The target is the bacterial damage-inducible protein DinB.

Target sequence: MDSLDPFQIHARYNRWMNEHLFDLCDGIPDHDRKQDRGAFFRSIHGTLNHILLADRLWLGRFLDCPFPVQALDDELYRDYETLKSERRATDAEIEAYVGTLSEAVLMAPITYTSVVDAQRRTFRLQDCLLHFFLHQVHHRGQITTLISQLGVDIGVTDLIGMPGIQHAAGETRTTPAGF

Starting minibinder: QRRPPRTRAELYDDLRPAYQNFREAFRRYEEARKSGSPEDRRRADAEYEEAYREFRRAAQELFGE

Predicted structure:
Amino acid sequence: MDSLDPFQIHARYNRWMNEHLFDLCDGIPDHDRKQDRGAFFRSIHGTLNHILLADRLWLGRFLDCPFPVQALDDELYRDYETLKSERRATDAEIEAYVGTLSEAVLMAPITYTSVVDAQRRTFRLQDCLLHFFLHQVHHRGQITTLISQLGVDIGVTDLIGMPGIQHAAGETRTTPAGF
Amino acid sequence: QRRPPRTRAELYDDLRPAYQNFREAFRRYEEARKSGSPEDRRRADAEYEEAYREFRRAAQELFGE
Repeated sequence: MDSLDPFQIHARYNRWMNEHLFDLCDGIPDHDRKQDRGAFFRSIHGTLNHILLADRLWLGRFLDCPFPVQALDDELYRDYETLKSERRATDAEIEAYVGTLSEAVLMAPITYTSVVDAQRRTFRLQDCLLHFFLHQVHHRGQITTLISQLGVDIGVTDLIGMPGIQHAAGETRTTPAGF
Repeated sequence: QRRPPRTRAELYDDLRPAYQNFREAFRRYEEARKSGSPEDRRRADAEYEEAYREFRRAAQELFGE
């Protein structure tokens, strides 16, 4: 059993939660996902889109493969099925990326140009990764609220309730995909 | 004599196409699961696994040291 790298745990939690939220959203009509409900990014769909945009912006910085963005509220995908499939692709990229990081690279600086003000910023990679994953959690909190307000039971969302965390000290049975 | 170490710019030149290919292979993998024959799924699985290994190799060279 490998030691638990916190960023690898965050990457798994990101995928688990995104799969869960999209499973719930599959049962919500498209009109209701896109209805402006006064959230910061308006709707369930708008908030899902924003998380994906931010994740791709950051991955582009990490991999030096810039993701073009004009504004942080740009709509990447109006089509729900496309948004879902692109979210799954990005989650695979996040997990693959964080699995390659050494401690030395985590403590080393990265430099990028901010979208908002075009200023160059330099931070340790690990601080950018903390921001990256906390940003996801922040906005997923908004999405769970919007879904709950539609009368949908959110179920388990706590990191400590994620499969595999509760069995980290021993063998665990593999669950089928989609459960 | 040993070859000179590759520069970070050269390593990123390897990484970017491996990353793009990994993304594309994942999309084909997902498409095959939705609507592919068993043969299509096996082929897409193999291509995705190879793309993943290539991305990991390139990324490990940059970020694993």

All structures and binding changes here are computed predictions, not lab measurements.

The first mutant puts asparagine in place of the binder's Arg27 and leucine in place of its Ala59, and it ranks worse than the start. Leucine reaches beyond target Thr100 to Ala96 and Tyr97, but asparagine gives up a salt bridge to target Glu86, and binder Phe22 slips off target Ala92 and Ala96. Those losses may outweigh the added packing, and the starting design stays.

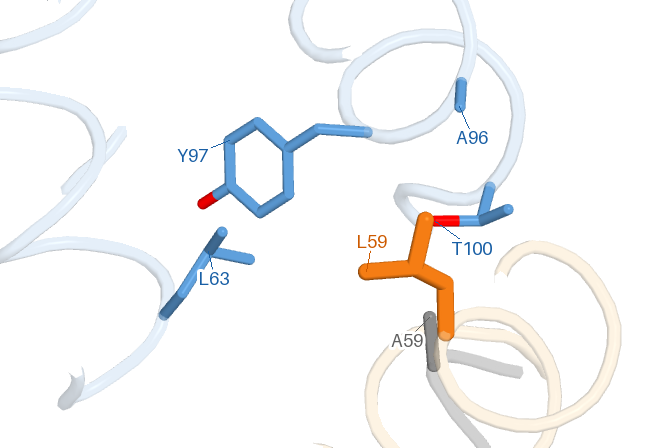
Leucine (orange) in place of Ala59 (gray), with target Leu63, Ala96, Tyr97 and Thr100 in blue. The close-ups each come from a single predicted structure, whose polar contacts are dashed; the text counts only contacts that most of the models share.

Valine in place of Tyr19, threonine in place of Gln20 and glutamate in place of Arg27 give a large predicted loss. The model cannot place this binder reliably. Valine probably cannot match Tyr19, which lies against target Leu63 and Cys65 and hydrogen-bonds to Glu93, and the new glutamate would face the like-charged target Glu86. Gln20 has little contact to lose.

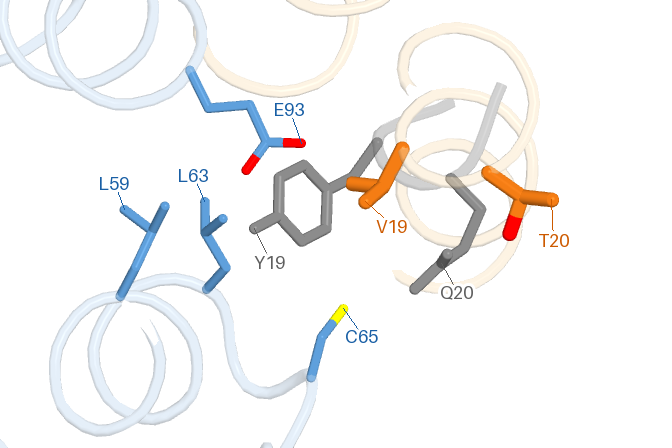
Valine in place of Tyr19 and threonine in place of Gln20, with target Leu63, Cys65 and Glu93.

With lysine in place of Tyr12, aspartate in place of Phe26 and lysine in place of Phe63, the binder comes out far behind in the prediction. No dependable complex emerges. Three rings become charges: Tyr12 covered target Leu63 and Asp64, Phe26 covered Arg88, Ala89 and Ala92, and Phe63 sat among Leu63, Tyr97, Leu101 and Val105. Lost nonpolar packing is a plausible cause.

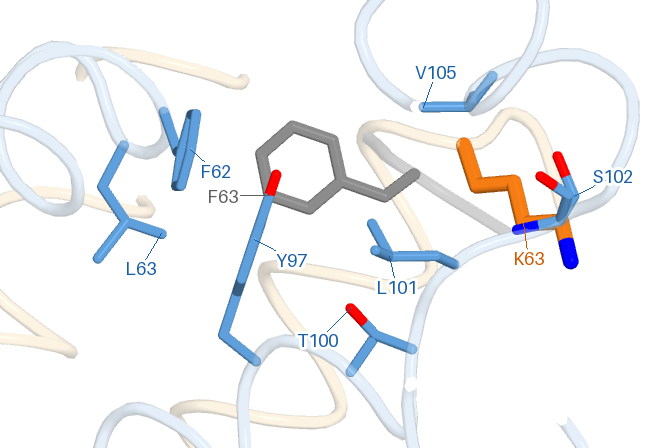
Lysine in place of Phe63, laid onto the earlier pose, with target Leu63, Tyr97, Leu101 and Val105.

Tryptophan in place of Arg23, glutamate in place of Gln60 and phenylalanine in place of Leu62 are predicted to weaken binding sharply. Arg23's salt bridge to target Glu93 is removed, Gln60's contact with target Thr100 passes to an acid, and a ring arrives where Leu62 only grazed target Val105. The new pose is too uncertain to show which matters most.

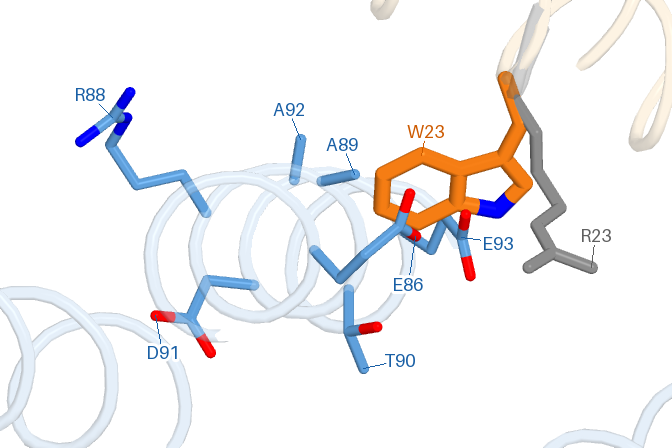
Tryptophan in place of Arg23, overlaid on the earlier pose, with target Glu86, Ala89, Thr90 and Glu93.

A mutant with lysine in place of Tyr19 and tryptophan in place of Phe22 is much less likely to bind, by the model, which finds no convincing placement. Lysine could in principle pair with target Glu93, but it gives up the tyrosine's ring packing. Tryptophan may be too bulky where Phe22 rests on target Ala92, Glu93 and Ala96.

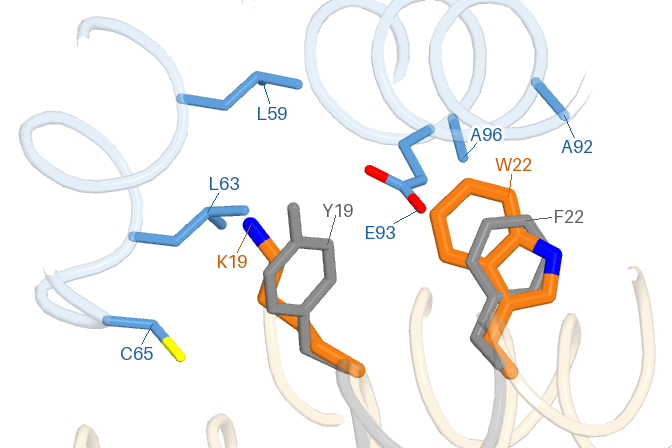
Lysine in place of Tyr19 and tryptophan in place of Phe22, on the earlier pose, with target Leu63, Ala92, Glu93 and Ala96.

Lysine in place of Tyr12, arginine in place of Tyr19 and tyrosine in place of Arg23 come out ahead in the prediction. Lys12 forms a salt bridge with target Asp64, while binder Arg16 loses its own. Arg19 takes over the salt bridge to target Glu93 and still lies against Leu63. Tyr23 covers target Ala89 and hydrogen-bonds to Thr90 and Glu93, and its position no longer holds a positive charge near target Arg56. The swap seems to suit this acidic patch, though no mutation is tested alone. All three carry forward in the best design so far.

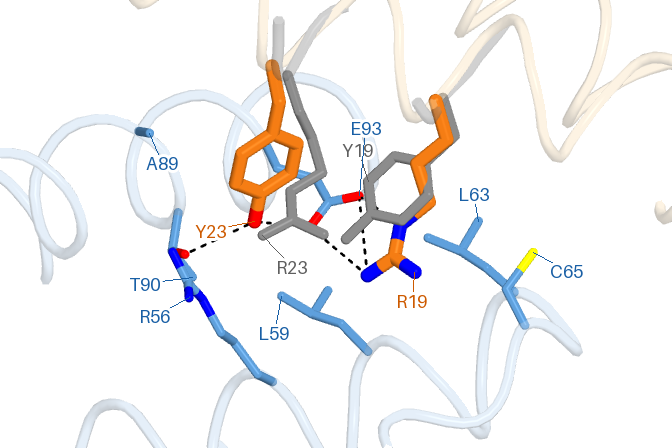
Arginine in place of Tyr19 and tyrosine in place of Arg23, with target Arg56, Leu63, Thr90 and Glu93.

On that background, alanine in place of Arg16, isoleucine in place of Phe22 and threonine in place of Tyr23 rank far worse. The binder adopts a different pose, with Ile22 against target Ala104 and Val105 and Thr23 just brushing Ala104. Arg16's contacts were already marginal, so losing the two rings around target Glu93 is the likelier cause.

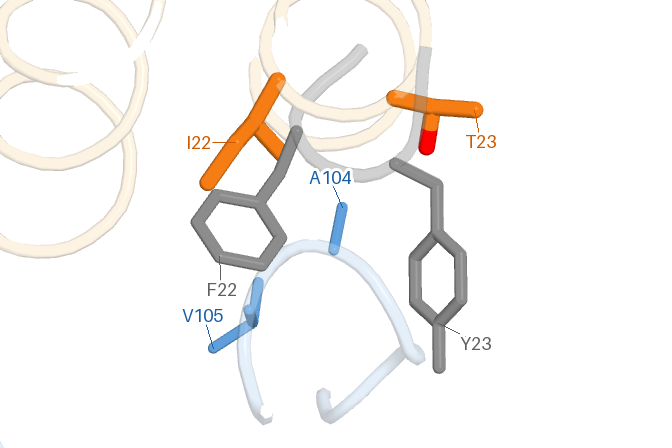
Isoleucine in place of Phe22 and threonine in place of Tyr23, the old binder laid onto the new pose, with target Ala104 and Val105.

Arginine in place of Lys12, glutamine in place of Arg19 and lysine in place of Glu65 bring a steep predicted loss. The binder's position becomes uncertain. Arg12 preserves the charge facing target Asp64, and Glu65 had no stable partner, so suspicion falls on neutral Gln19, which cannot form a salt bridge with target Glu93.

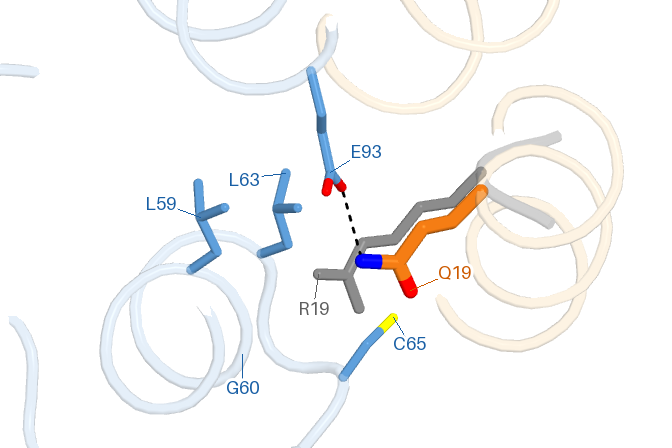
Glutamine in place of Arg19, with target Leu59, Leu63, Cys65 and Glu93.

Putting arginine in place of Glu30 and valine in place of Gln60 leaves the design far behind in the prediction, without a trustworthy pose. Glu30 paired with target Arg88, so reversing its charge probably turns attraction into repulsion. Valine, shorter and less favorable in a helix, may also fail to reproduce Gln60's contact with target Thr100.

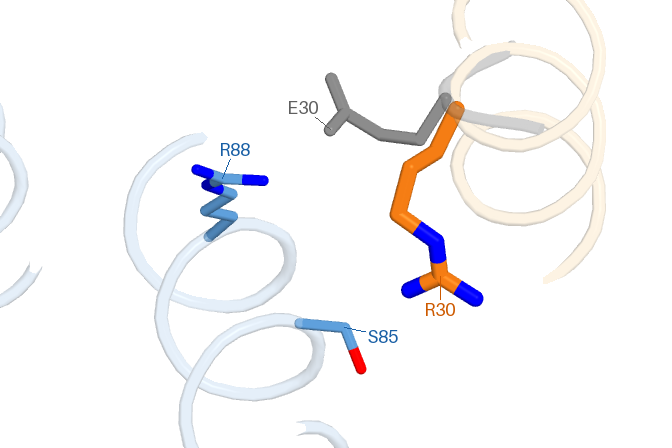
Arginine in place of Glu30, set on the earlier pose, with target Ser85 and Arg88.

Aspartate in place of Phe55 and phenylalanine in place of Gln60 make binding much less likely, by the model. No clear docking arrangement remains. Phe55 sat against target Leu63, Glu93 and Ala96, and aspartate would strip that cover while bringing one acid near another. The effect of a ring beside target Thr100 cannot be separated from this.

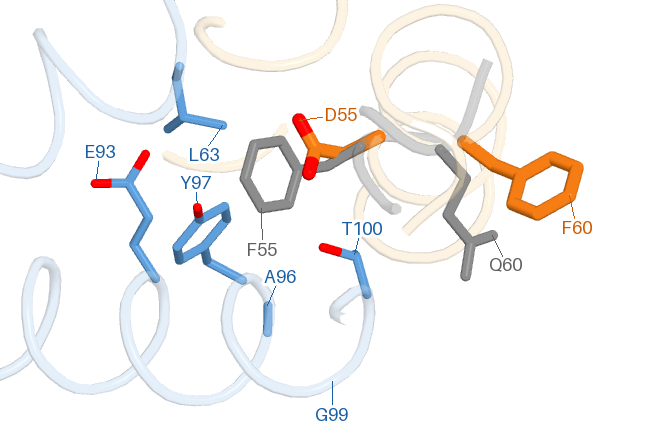
Aspartate in place of Phe55 and phenylalanine in place of Gln60, on the earlier pose, with target Leu63, Glu93, Ala96 and Thr100.

Aspartate in place of Asn21, tyrosine in place of Arg27 and valine in place of Ala59 give a predicted gain. Tyr27 trades the salt bridge to target Glu86 for a hydrogen bond, leans on Ala89 and removes another positive charge near target Arg56. Val59 nestles against target Leu63, Tyr97 and Thr100, where alanine hardly reached Thr100. Either could explain the gain, while position 21 has no lasting target contact before or after. This becomes the best design so far.

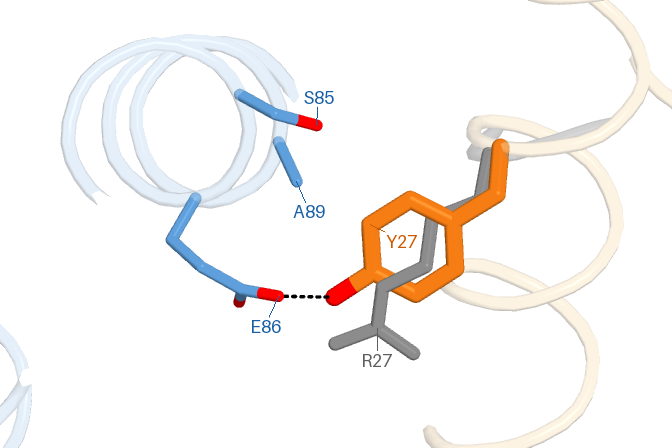
Tyrosine in place of Arg27, with target Ser85, Glu86 and Ala89.

With histidine in place of Tyr23 and isoleucine in place of Phe26, the mutant ranks worse than that design. Histidine hydrogen-bonds to target Glu86 but loses the tyrosine's packing and its bonds to Thr90 and Glu93. Isoleucine keeps target Ala89 and Ala92 but not Arg88. The smaller side chains appear to cover this helix less well.

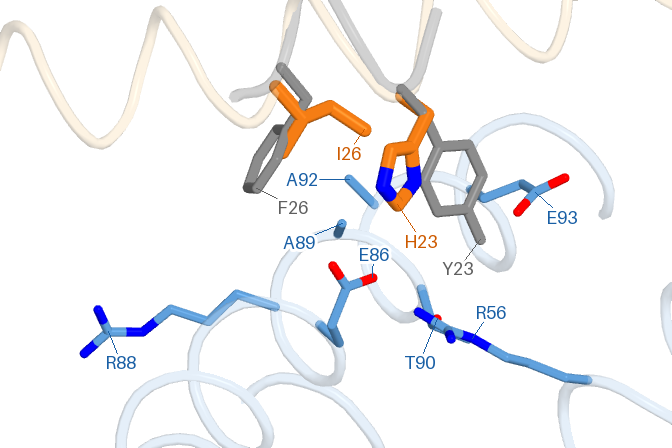
Histidine in place of Tyr23 and isoleucine in place of Phe26, with target Glu86, Arg88, Ala89, Thr90 and Glu93.

Glutamine in place of the binder's Arg56 and asparagine in place of its Phe63 are predicted to strengthen binding. Gln56 stays against target Ala96 and Thr100, hydrogen-bonding to the backbone of Ala96 instead of Gly99. Phe63 by now contacted only target Leu63, and Asn63 meets Val105 instead. Binder Leu62 picks up target Leu63, which may make the ring dispensable, and binder Glu65 also reaches Val105. Both mutations join the best design so far.

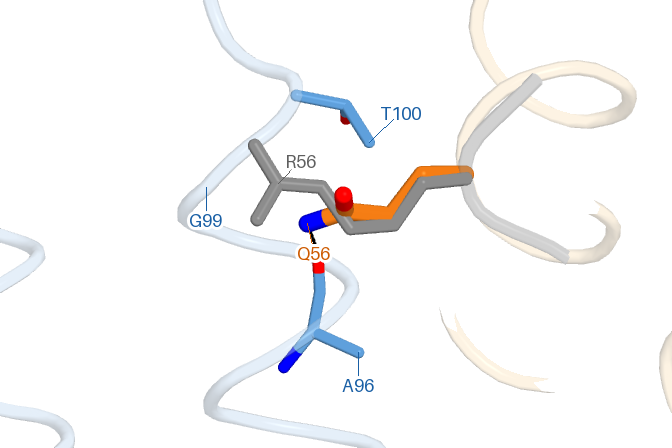
Glutamine in place of binder Arg56, with target Ala96, Gly99 and Thr100.

Glutamate in place of Arg19, alanine in place of Phe26 and histidine in place of Phe55 rank far worse than the updated design. The model settles on no credible complex. Glu19 would likely repel target Glu93, alanine cannot span Phe26's patch on target Arg88, Ala89 and Ala92, and histidine is a more polar neighbor for target Leu63 and Ala96.

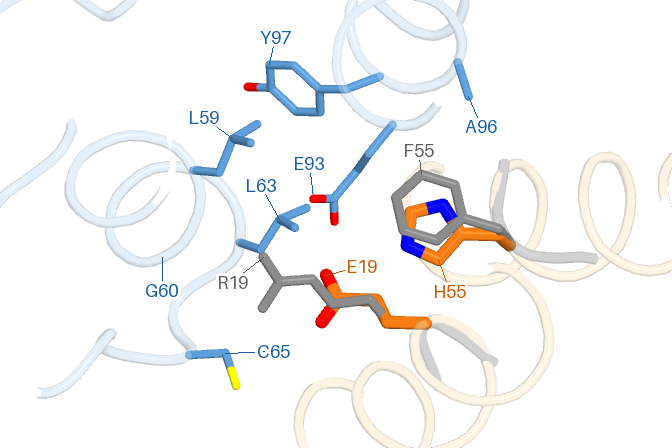
Histidine in place of Phe55 and glutamate in place of Arg19, on the earlier pose, with target Leu63, Glu93 and Ala96.

For arginine in place of Phe22, histidine in place of Tyr52 and serine in place of Gln60, the predicted loss is large. The pose shifts, and Arg22 pairs with target Glu86, close to the like-charged target Arg56. Positions 22 and 52 both leave target Ala96, Ser60 loses target Thr100, and binder Glu30 parts from target Arg88. A charge seems a poor substitute for the ring over the target's alanines.

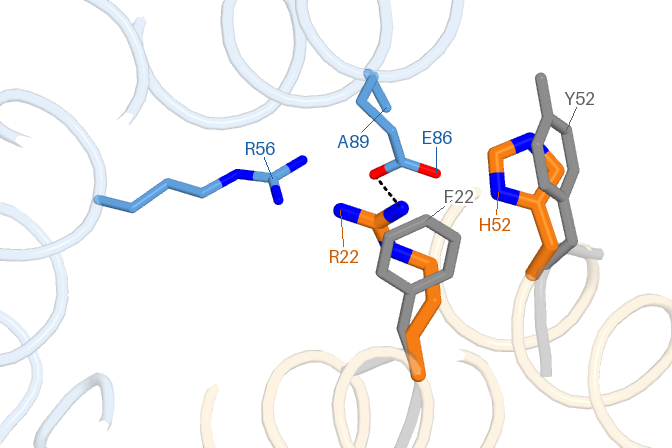
Arginine in place of Phe22 and histidine in place of Tyr52, the old binder laid onto the new pose, with target Arg56, Glu86 and Ala89.

A binder with leucine in place of Gln56, alanine in place of Leu62 and proline in place of Asn63 falls far behind in the prediction. Its placement is unreliable. Leucine's side chain cannot hydrogen-bond to the backbone of target Ala96, alanine probably falls short of target Leu63, and proline may distort the end of the binder's second helix.

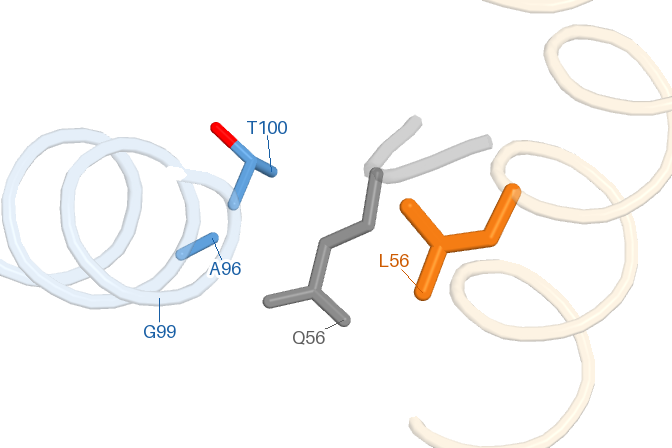
Leucine in place of Gln56, laid onto the earlier pose, with target Ala96, Gly99 and Thr100.

Glycine in place of Lys12, alanine in place of Arg19 and isoleucine in place of Tyr27 are predicted to weaken binding greatly. They remove the side chains that formed salt bridges with target Asp64 and Glu93 and a hydrogen bond with Glu86. Losing these polar anchors together may be why no well-defined pose survives.

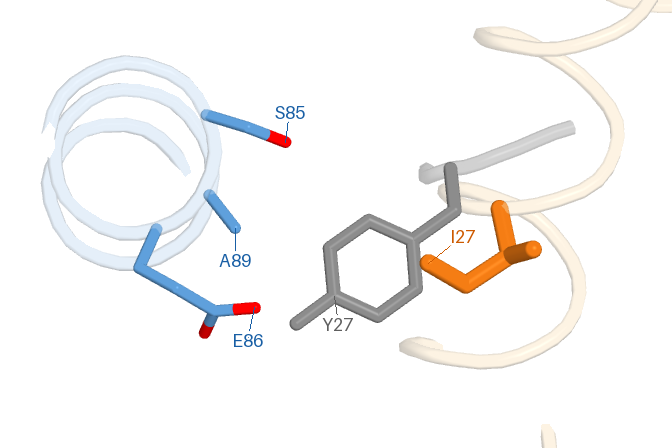
Isoleucine in place of Tyr27, overlaid on the earlier pose, with target Ser85, Glu86 and Ala89.

Serine in place of Phe26, histidine in place of Tyr27 and tryptophan in place of Val59 rank far worse, with the binding mode unresolved. Serine gives up the ring on target Arg88, Ala89 and Ala92, and histidine may not keep the bond to target Glu86. Tryptophan probably crowds the space valine fills between target Leu63, Tyr97 and Thr100.

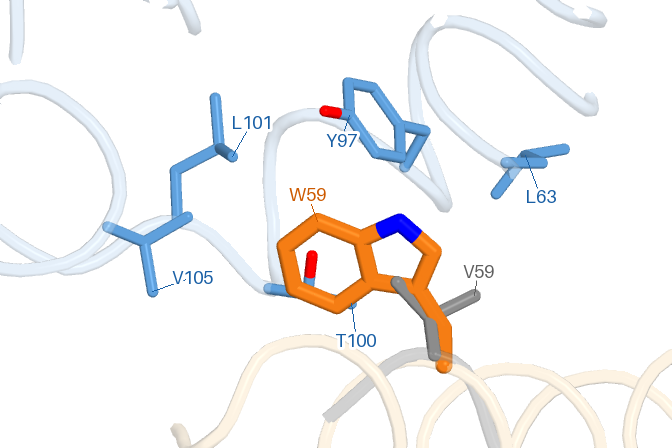
Tryptophan in place of Val59, set on the earlier pose, with target Leu63, Tyr97 and Thr100.

The best design overall carries Lys12, Arg19, Asp21, Tyr23, Tyr27, Gln56, Val59 and Asn63. It ranks far better than the start, and its interface is predicted with confidence.

Final sequence: QRRPPRTRAELKDDLRPARQDFYEAFYRYEEARKSGSPEDRRRADAEYEEAYREFQRAVQELNGE

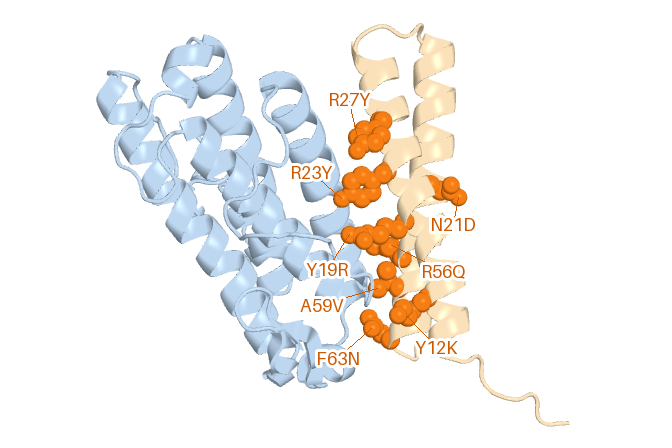
The final complex, with the target pale blue, the binder pale orange and side chains that differ from the start as orange spheres.

On the binder's first helix, the predictions favor charges that complement DinB: Arg8 and Lys12 against target Asp64, Arg19 against target Glu93, and Glu30 against target Arg88. Between them they favor aromatic rings. Binder Phe22 and Phe26 cover target Ala89, Ala92 and Ala96, whose small side chains let rings lie close. Binder Tyr23 and Tyr27 combine packing with hydrogen bonds, the former to target Thr90 and Glu93 and the latter to Glu86.

On the second helix, they favor Tyr52 and Phe55 over target Ala96, a compact hydrophobic residue such as Val59 between target Leu63, Tyr97 and Thr100, and Leu62 against target Leu63. Binder Gln56 supplies a hydrogen bond to the target backbone, Gln60 rests on target Thr100, and position 63 need not be aromatic.

The predictions disfavor mutants with acids at binder positions 19 or 55, a positive charge at 30, small or charged replacements for the rings at 22 and 26, tryptophan at 22, 23 or 59, or proline at 63. Every mutant combines several mutations, so these preferences at single positions remain inferences.